Side-chain choices in a minibinder for a folate pathway enzyme

The target is 2-amino-4-hydroxy-6-hydroxymethyldihydropteridine diphosphokinase from Gammaproteobacteria: MARVYVGIGSNIEPERHIRAGLATLRQRFGSLTVSTTYANPAVGFVGDDFLNLVAGFDTELPIHVVAAELRDIEAAHRQRGDGSKFTPRALDLDLLLYDELVLRADGIQVPRDEITRYAFVLRPLAEVAGNRRHPLLGITFAELWAAFDQSRELLRPVILS

The starting design is a 63-residue minibinder: HPLTDIQIITIDLLIRLARKALKEGKPGAIEHVISILEVILKIIAGDNRFARDSESRRYRRRR

Modelled complex:
């Protein structure tokens, strides 16, 4: 059994795509621990709020299989344009952690660098994995969040309808 | 030998953690700060587990 954490985000019909994405993740990987969902309003950009959260689950699947499954779920949420493949992406699923593994190969990066970069990653991760240590830094995610510069943090908790 | 943006942000976070530990003054705070400094030194010394520059494209989003 490996413990996995996945960052989840959407800015296109985000409640619908996140609900559908969570349902598919439960179907594929079983029981999920799900963080609060946070809205990150576009400061200076009118329109789409990003919604972000983290889900955790246990799996027997190897990391490369997990990564491939996440990519397949993302693909199912991609909107069709006028025949061209263009963004935006309706659902982002980012592999953040796979147990204490340190791996940077084949398009996989765990622990993901963005964990210390973005409040919308670290806040929900610390909520569901707060007592776990960052495999490279040796510091708990709760400690990392407590030290994060929250004075400019724009995240607001939201309830998925 | 310049630090990447992610490394600089991570070091800043670690310094904030060290400052917080000293301000709170709980038992073991000094040992915790020493551990934080040792991690910062590993980042600055270019430990390859911290120093990957090609991954910046993974978070190219419209934000």
């Amino acid at each position: 059994m490996a413990r996995v954490y996945v960052g989840i985000g959407s800015n296109i019909e985000p409640e619908r795509h996140i609900r559908a994405g969570l349902a598919t993740l439960r179907q594929r990987f079983g029981s999920l621990t799900v963080s609060t969902t946070y809205a990150n309003p576009a400061v200076g950009f009118v329109g789409d709020d990003f919604l972000n959260l983290v889900a955790g689950f246990d799996t027997e699947l190897p990391i490369h299989v997990v990564a491939a499954e996440l990519r397949d779920i993302e693909a199912a949420h991609r909107q069709r344009g006028d025949g061209s493949k263009f963004t935006p992406r309706a659902l982002d699923l980012d592999l953040l952690l796979y147990d204490e593994l340190v791996l940077r190969a084949d398009g996989i990066q765990v622990p993901r660098d963005e964990i210390t970069r973005y409040a919308f990653v670290l806040r929900p991760l610390a909520e569901v994995a707060g007592n776990r240590r960052h495999p490279l830094l040796g510091i708990t995610f709760a400690e990392l969040w407590a030290a994060f510069d929250q004075s400019r943090e724009l995240l607001r908790p939201v309830i998925l309808s | 030998h310049p630090l990447t943006d992610i490394q600089i942000i991570t070091i800043d976070l670690l310094i904030r953690l060290a400052r917080k530990a000293l301000k709170e003054g709980k038992p073991g705070a000094i040992e915790h700060v020493i551990s934080i400094l040792e991690v910062i030194l590993k980042i600055i010394a270019g430990d390859n587990r911290f120093a990957r520059d090609s991954e910046s494209r993974r978070y190219r989003r419209r934000r």

The site has two characters. Target residues Leu136, Leu137, Ile139, Leu144, Ala147 and Phe148 offer a nonpolar surface, bordered by Asp113, Thr116, Arg117, Glu143 and Asp149, and the binder's two helices cover much of it. The binder's long C-terminal loop reaches a more charged region around target Asp92, Asp94 and Arg112.

All structures here are computed models, and the binding outcomes are predictions drawn from them, not measurements. Each step mutates the parent sequence, meaning the best design so far, and is judged against it.

The first step combines Leu17His in helix 1 with Glu55Asn in the loop, and predicted affinity decreases sharply. Binder Leu17 lies against target Ile139, Glu143 and Ala147, while binder Glu55 only grazes target Glu114. The variant cannot be placed reliably on the target, and this pair alone does not show which mutation is responsible.

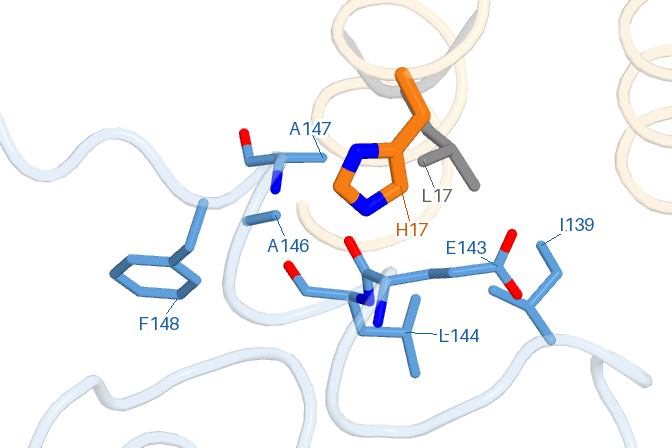
Leu17His overlaid on the parent pose, with the old side chain gray, the new one orange, and target residues including Ile139, Glu143 and Ala147 blue. In every panel, a dashed line is a polar contact in that particular model; the text goes by what most predictions agree on, which may be fewer bonds.

Tyr59Trp, in the loop, leaves predicted affinity about the same. Tryptophan gives up the tyrosine's hydrogen bond to target Asp94 and its contact with Arg112, but reaches Phe120 and Val121. The exchange seems to balance out, and tyrosine stays.

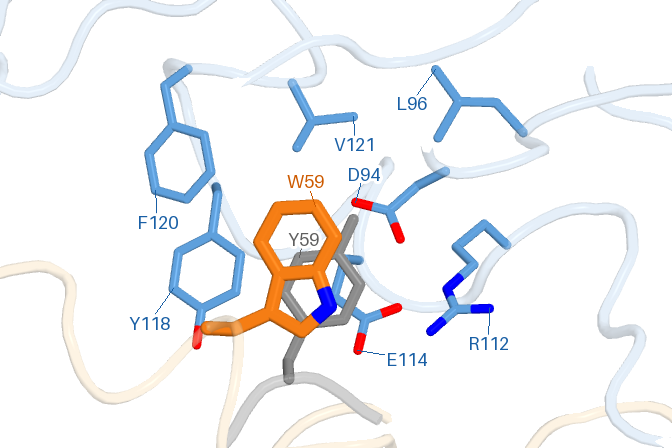
Tyr59Trp among target Asp94, Tyr118, Phe120 and Val121.

Ile36Phe, in helix 2, brings a large predicted loss. The isoleucine just brushes target Ile139, and with phenylalanine the binder has no dependable placement. The ring may crowd the interface or the binder's own helices.

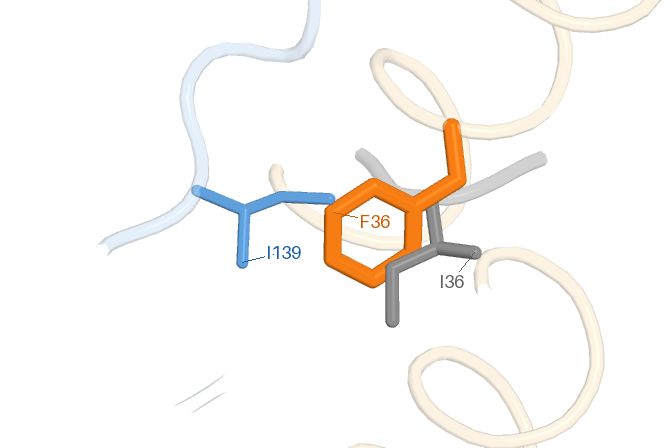
Ile36Phe beside target Ile139.

Next comes Leu17His alone, and the modelled interface deteriorates badly. The binding mode is again uncertain, so this mutation is enough to reproduce the first step's result. A polar ring probably suits the surface around target Ile139 and Ala147 poorly.

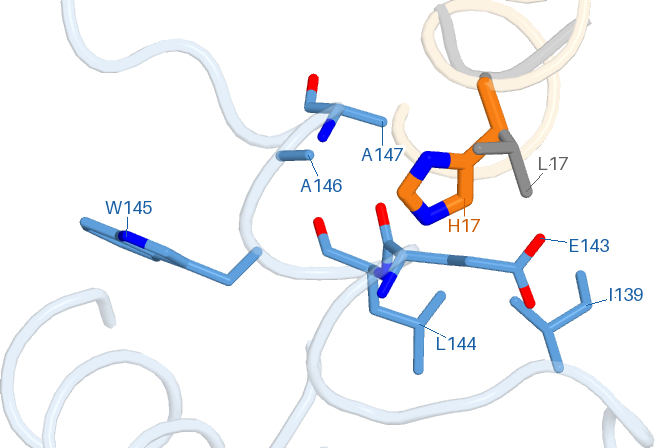
Leu17His overlaid on the parent pose, near target Ile139, Glu143 and Ala147.

Glu55Arg reverses a loop charge and is computed to be neutral. The glutamate's faint touch on target Glu114 disappears and arginine finds no lasting partner, so little seems to rest on it. The parent sequence is unchanged.

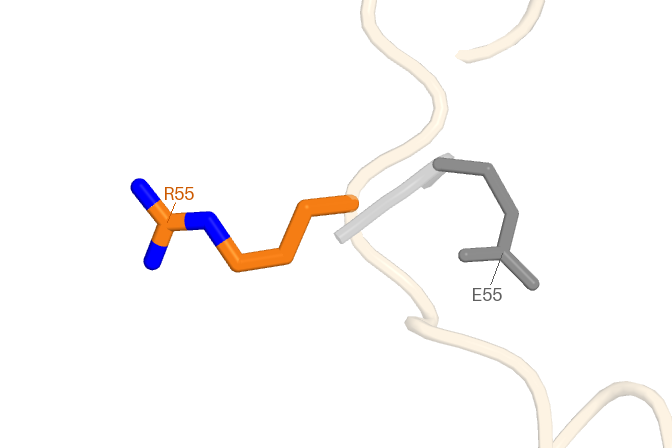
Glu55Arg, with the old binder overlaid on the new pose and no target residue close enough to draw.

With Arg16Tyr in helix 1, predicted affinity decreases steeply. The arginine rests on target Ala147 and forms a salt bridge with Asp149, whereas the variant yields no trustworthy complex. The bulky ring may fit poorly at this edge of the site.

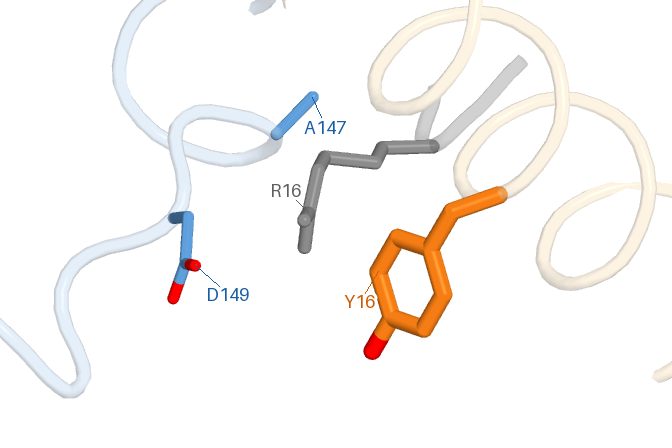
Arg16Tyr overlaid on the parent pose, beside target Ala147 and Asp149.

Ile6Gln, early in helix 1, gives a predicted gain and enters the parent sequence. Isoleucine merely leans on target Asp113 and Arg117. Glutamine hydrogen bonds to Thr116, Arg117 and the backbone of Asp113, suggesting that an amide, able to both donate and accept, better matches this polar rim. The gain comes even though binder Arg57 moves close to the like charges of target Arg89 and Arg112, and binder Tyr59 leaves target Glu114.

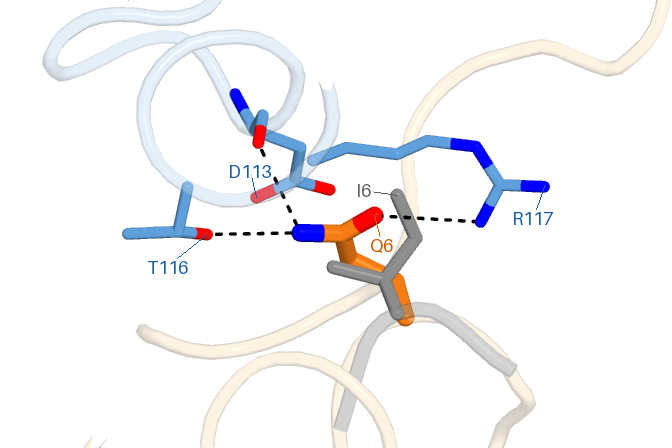
Ile6Gln with target Asp113, Thr116 and Arg117.

Arg52Tyr, in the loop, is computed to be unfavorable. Arginine skims target Gln109 and Asp113, and tyrosine skims Arg104 and Asp113. Such marginal contacts do not explain the loss.

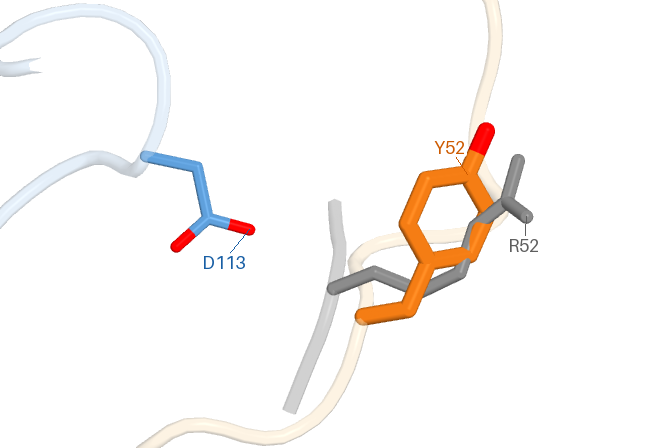
Arg52Tyr near target Asp113.

Leu13Phe, in the middle of helix 1, causes a large predicted loss. The leucine nestles among target Thr116, Leu144, Ala147 and Phe148, and the variant has no credible docked position. Both side chains are hydrophobic, so shape is the likely problem.

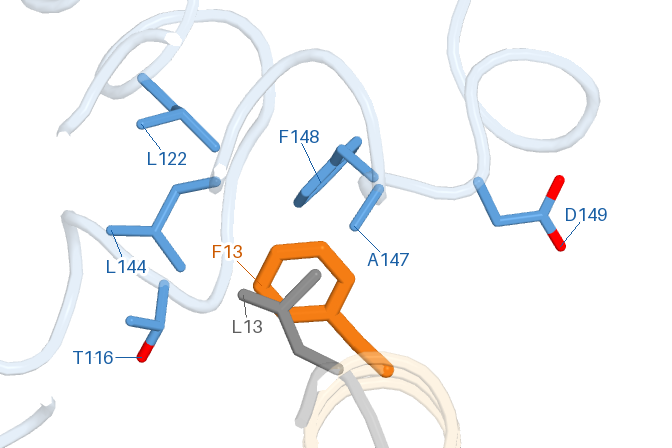
Leu13Phe among target Thr116, Leu144, Ala147 and Phe148.

When Ile9Ala and Arg16Leu are made together in helix 1, the modelled interface deteriorates severely. They replace the side chains that meet target Arg117 and Asp149, respectively, and the resulting complex is too uncertain to read. The blame cannot be divided between them.

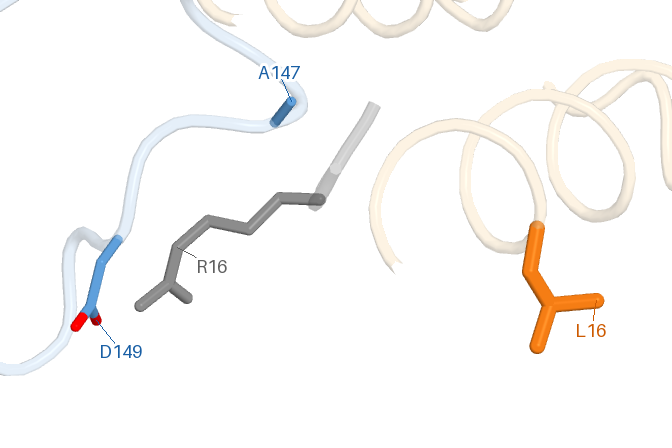
Arg16Leu overlaid on the parent pose, near target Ala147 and Asp149.

With the loop mutations Asn48Pro and Arg52Ser, predicted affinity increases, and both are carried forward. Serine hydrogen bonds to target Asp113, which arginine only skimmed. Proline drops the asparagine's faint contact with target Arg104 but may stiffen the loop. Binder Arg57 also leaves target Arg89 and Arg112, and binder Tyr59 regains target Glu114. Either mutation, or both, could account for the gain.

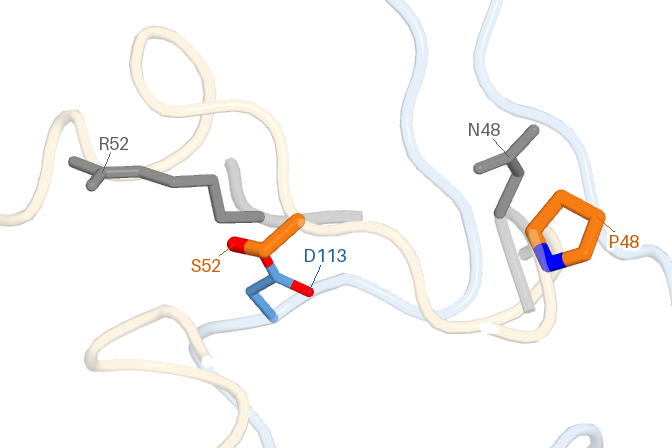
Arg52Ser and Asn48Pro, with target Asp113.

Leu17Phe produces a predicted loss. The ring keeps target Ile139 and Glu143 but loses Ala147. In helix 2, binder Ile36 settles against target Ile139, yet binder His32 loses its hydrogen bond to target Glu143 and binder Val39 parts from target Leu137. The larger side chain may be disturbing how that helix sits.

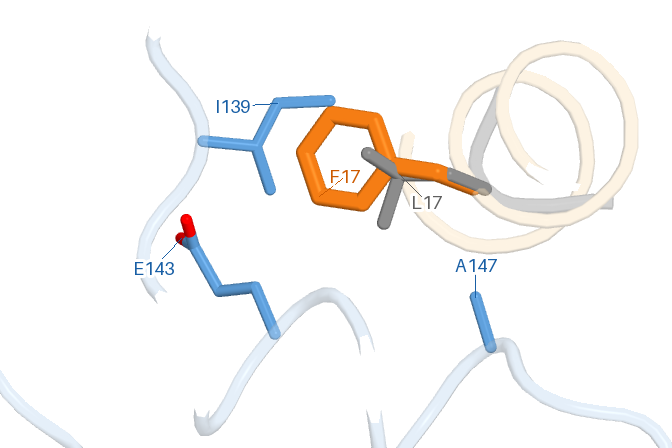
Leu17Phe with target Ile139, Glu143 and Ala147.

Val39Ile, in helix 2, makes no appreciable difference to predicted affinity. Both side chains touch target Leu137, and the extra carbon finds no new partner. Valine remains.

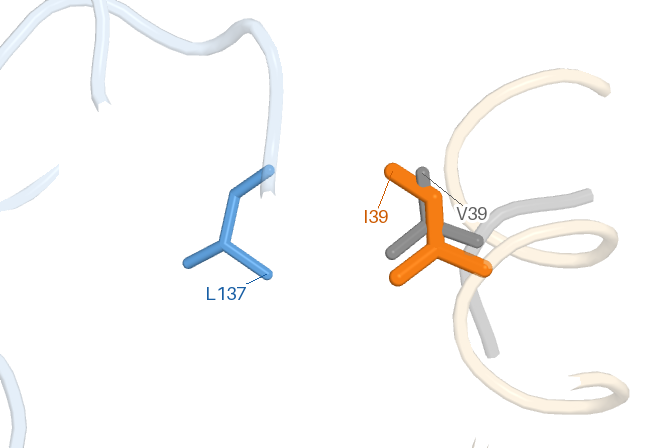
Val39Ile beside target Leu137.

His32Asn in helix 2 comes with Ser56His in the loop, and the modelled interface deteriorates. The hydrogen bond from binder His32 to target Glu143 goes, as does the serine's light touch on target Arg112 and Glu114, and neither replacement holds a contact. The binder also shifts, losing the hydrogen bond from its Ser52 to target Asp113 and the salt bridge between its Asp53 and target Arg104. Neither mutation is tested alone.

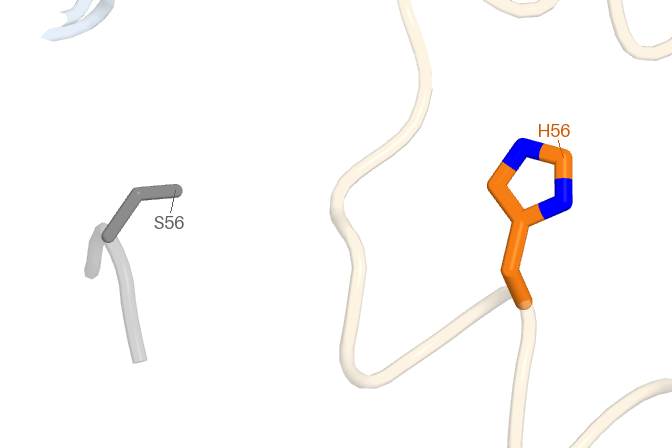
Ser56His, with the old binder overlaid on the new pose and no target residue within drawing range.

Leu13Met is computed to be strongly unfavorable. Methionine still reaches target Leu144, Ala147 and Phe148 but misses Thr116. Although some contacts form elsewhere, binder Gln6 loses target Asp113 and binder Ile9 loses target Arg117. Together with the phenylalanine result, this suggests that leucine's particular branched shape seats helix 1.

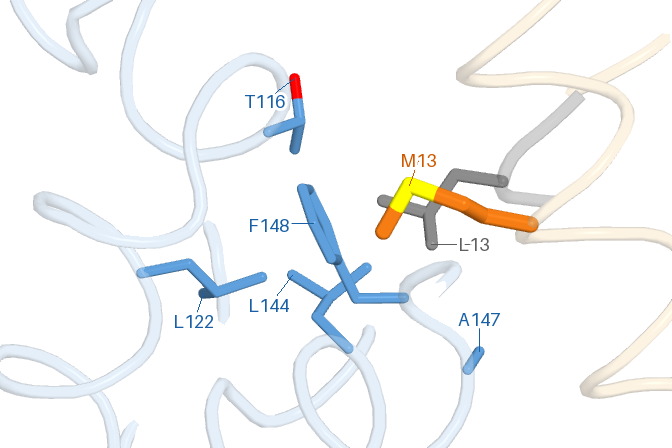
Leu13Met among target Thr116, Leu144, Ala147 and Phe148.

Lys20Glu in helix 1 and Arg63Lys at the C-terminus are tried together, and predicted affinity decreases. In the parent sequence, binder Lys20 touches target Ala146, and binder Arg63 rests on target Phe120. Neither replacement keeps a contact, and either loss could matter.

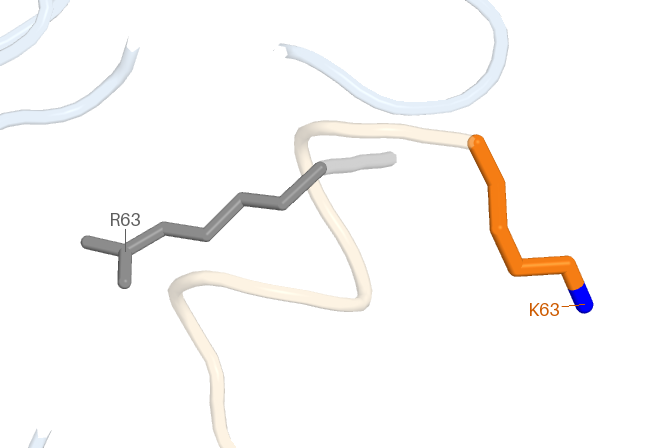
Arg63Lys, with the old binder overlaid on the new pose and no target residue near enough to show.

With Leu17Val, the modelled interface improves greatly, and the variant becomes the parent sequence. Valine keeps target Ile139, Glu143 and Ala147 and adds Leu144. Binder His32 now also presses against target Glu143, and binder Ile36 against target Ile139. A compact nonpolar residue plausibly lets both helices settle closer, which also fits the poor showing of histidine and phenylalanine here.

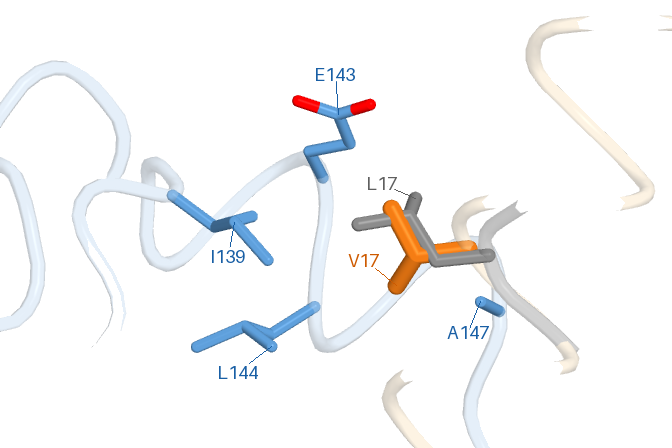
Leu17Val with target Ile139, Glu143, Leu144 and Ala147.

Arg16Asn and the loop mutation Arg58Asn leave predicted affinity about level and are not kept. Binder Asn16 retains target Ala147 without the salt bridge to Asp149, so lost charge alone is unlikely to explain the Arg16Tyr result. Binder Asn58 trades salt bridges with target Glu74, Asp92 and Asp94 for a hydrogen bond to Asp94, while binder Arg57 takes over target Glu74 and Asp94, perhaps compensating.

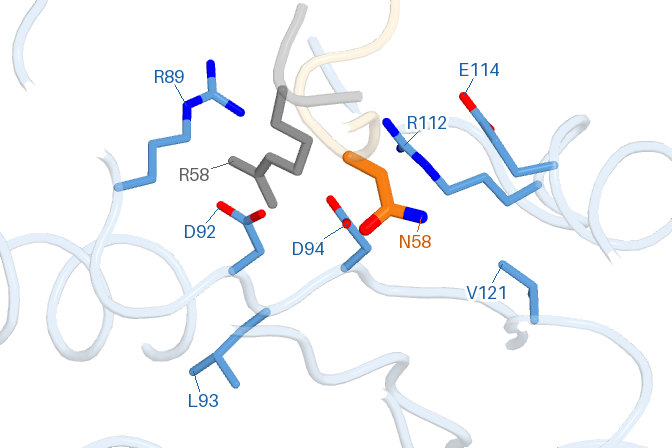
Arg58Asn near target Arg89, Asp92 and Asp94.

Asp12Glu and Arg19Glu, both in helix 1, are computed to be neutral. Neither position engages the target consistently before or after, and the parent sequence stands.

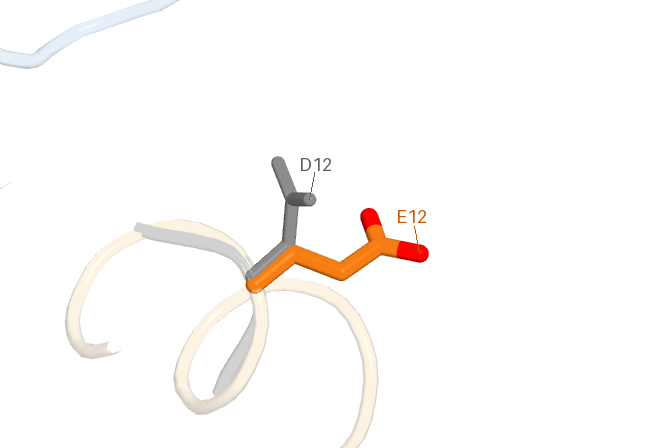
Asp12Glu, with no target residue close enough to draw.

The best design carries Ile6Gln, Leu17Val, Asn48Pro and Arg52Ser, with a confidently modelled interface and a large predicted gain over the start: HPLTDQQIITIDLLIRVARKALKEGKPGAIEHVISILEVILKIIAGDPRFASDSESRRYRRRR

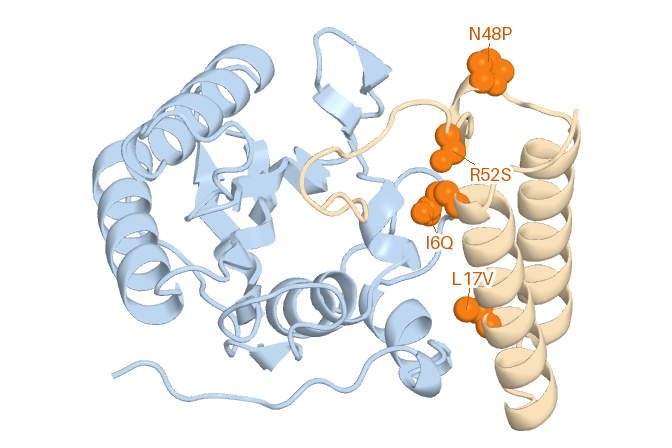
The final complex, with the target pale blue, the binder pale orange and the side chains that differ from the start as orange spheres.

The predictions favor closely fitted aliphatic side chains on the target's nonpolar surface: leucine at binder position 13 and valine at 17, supported by Ile36 and by valine or isoleucine at 39. At the polar rim they favor hydrogen bonding, most clearly from binder Gln6 to target Asp113 and Thr116. Binder His32 and Ser52 fit that pattern, though their evidence comes from paired mutations. In the loop, either tyrosine or tryptophan serves at 59, and an arginine facing target Glu74 and Asp94 appears worth keeping. The models disfavor the aromatic rings tried at binder positions 13, 16, 17, 36 and 52, along with methionine at 13.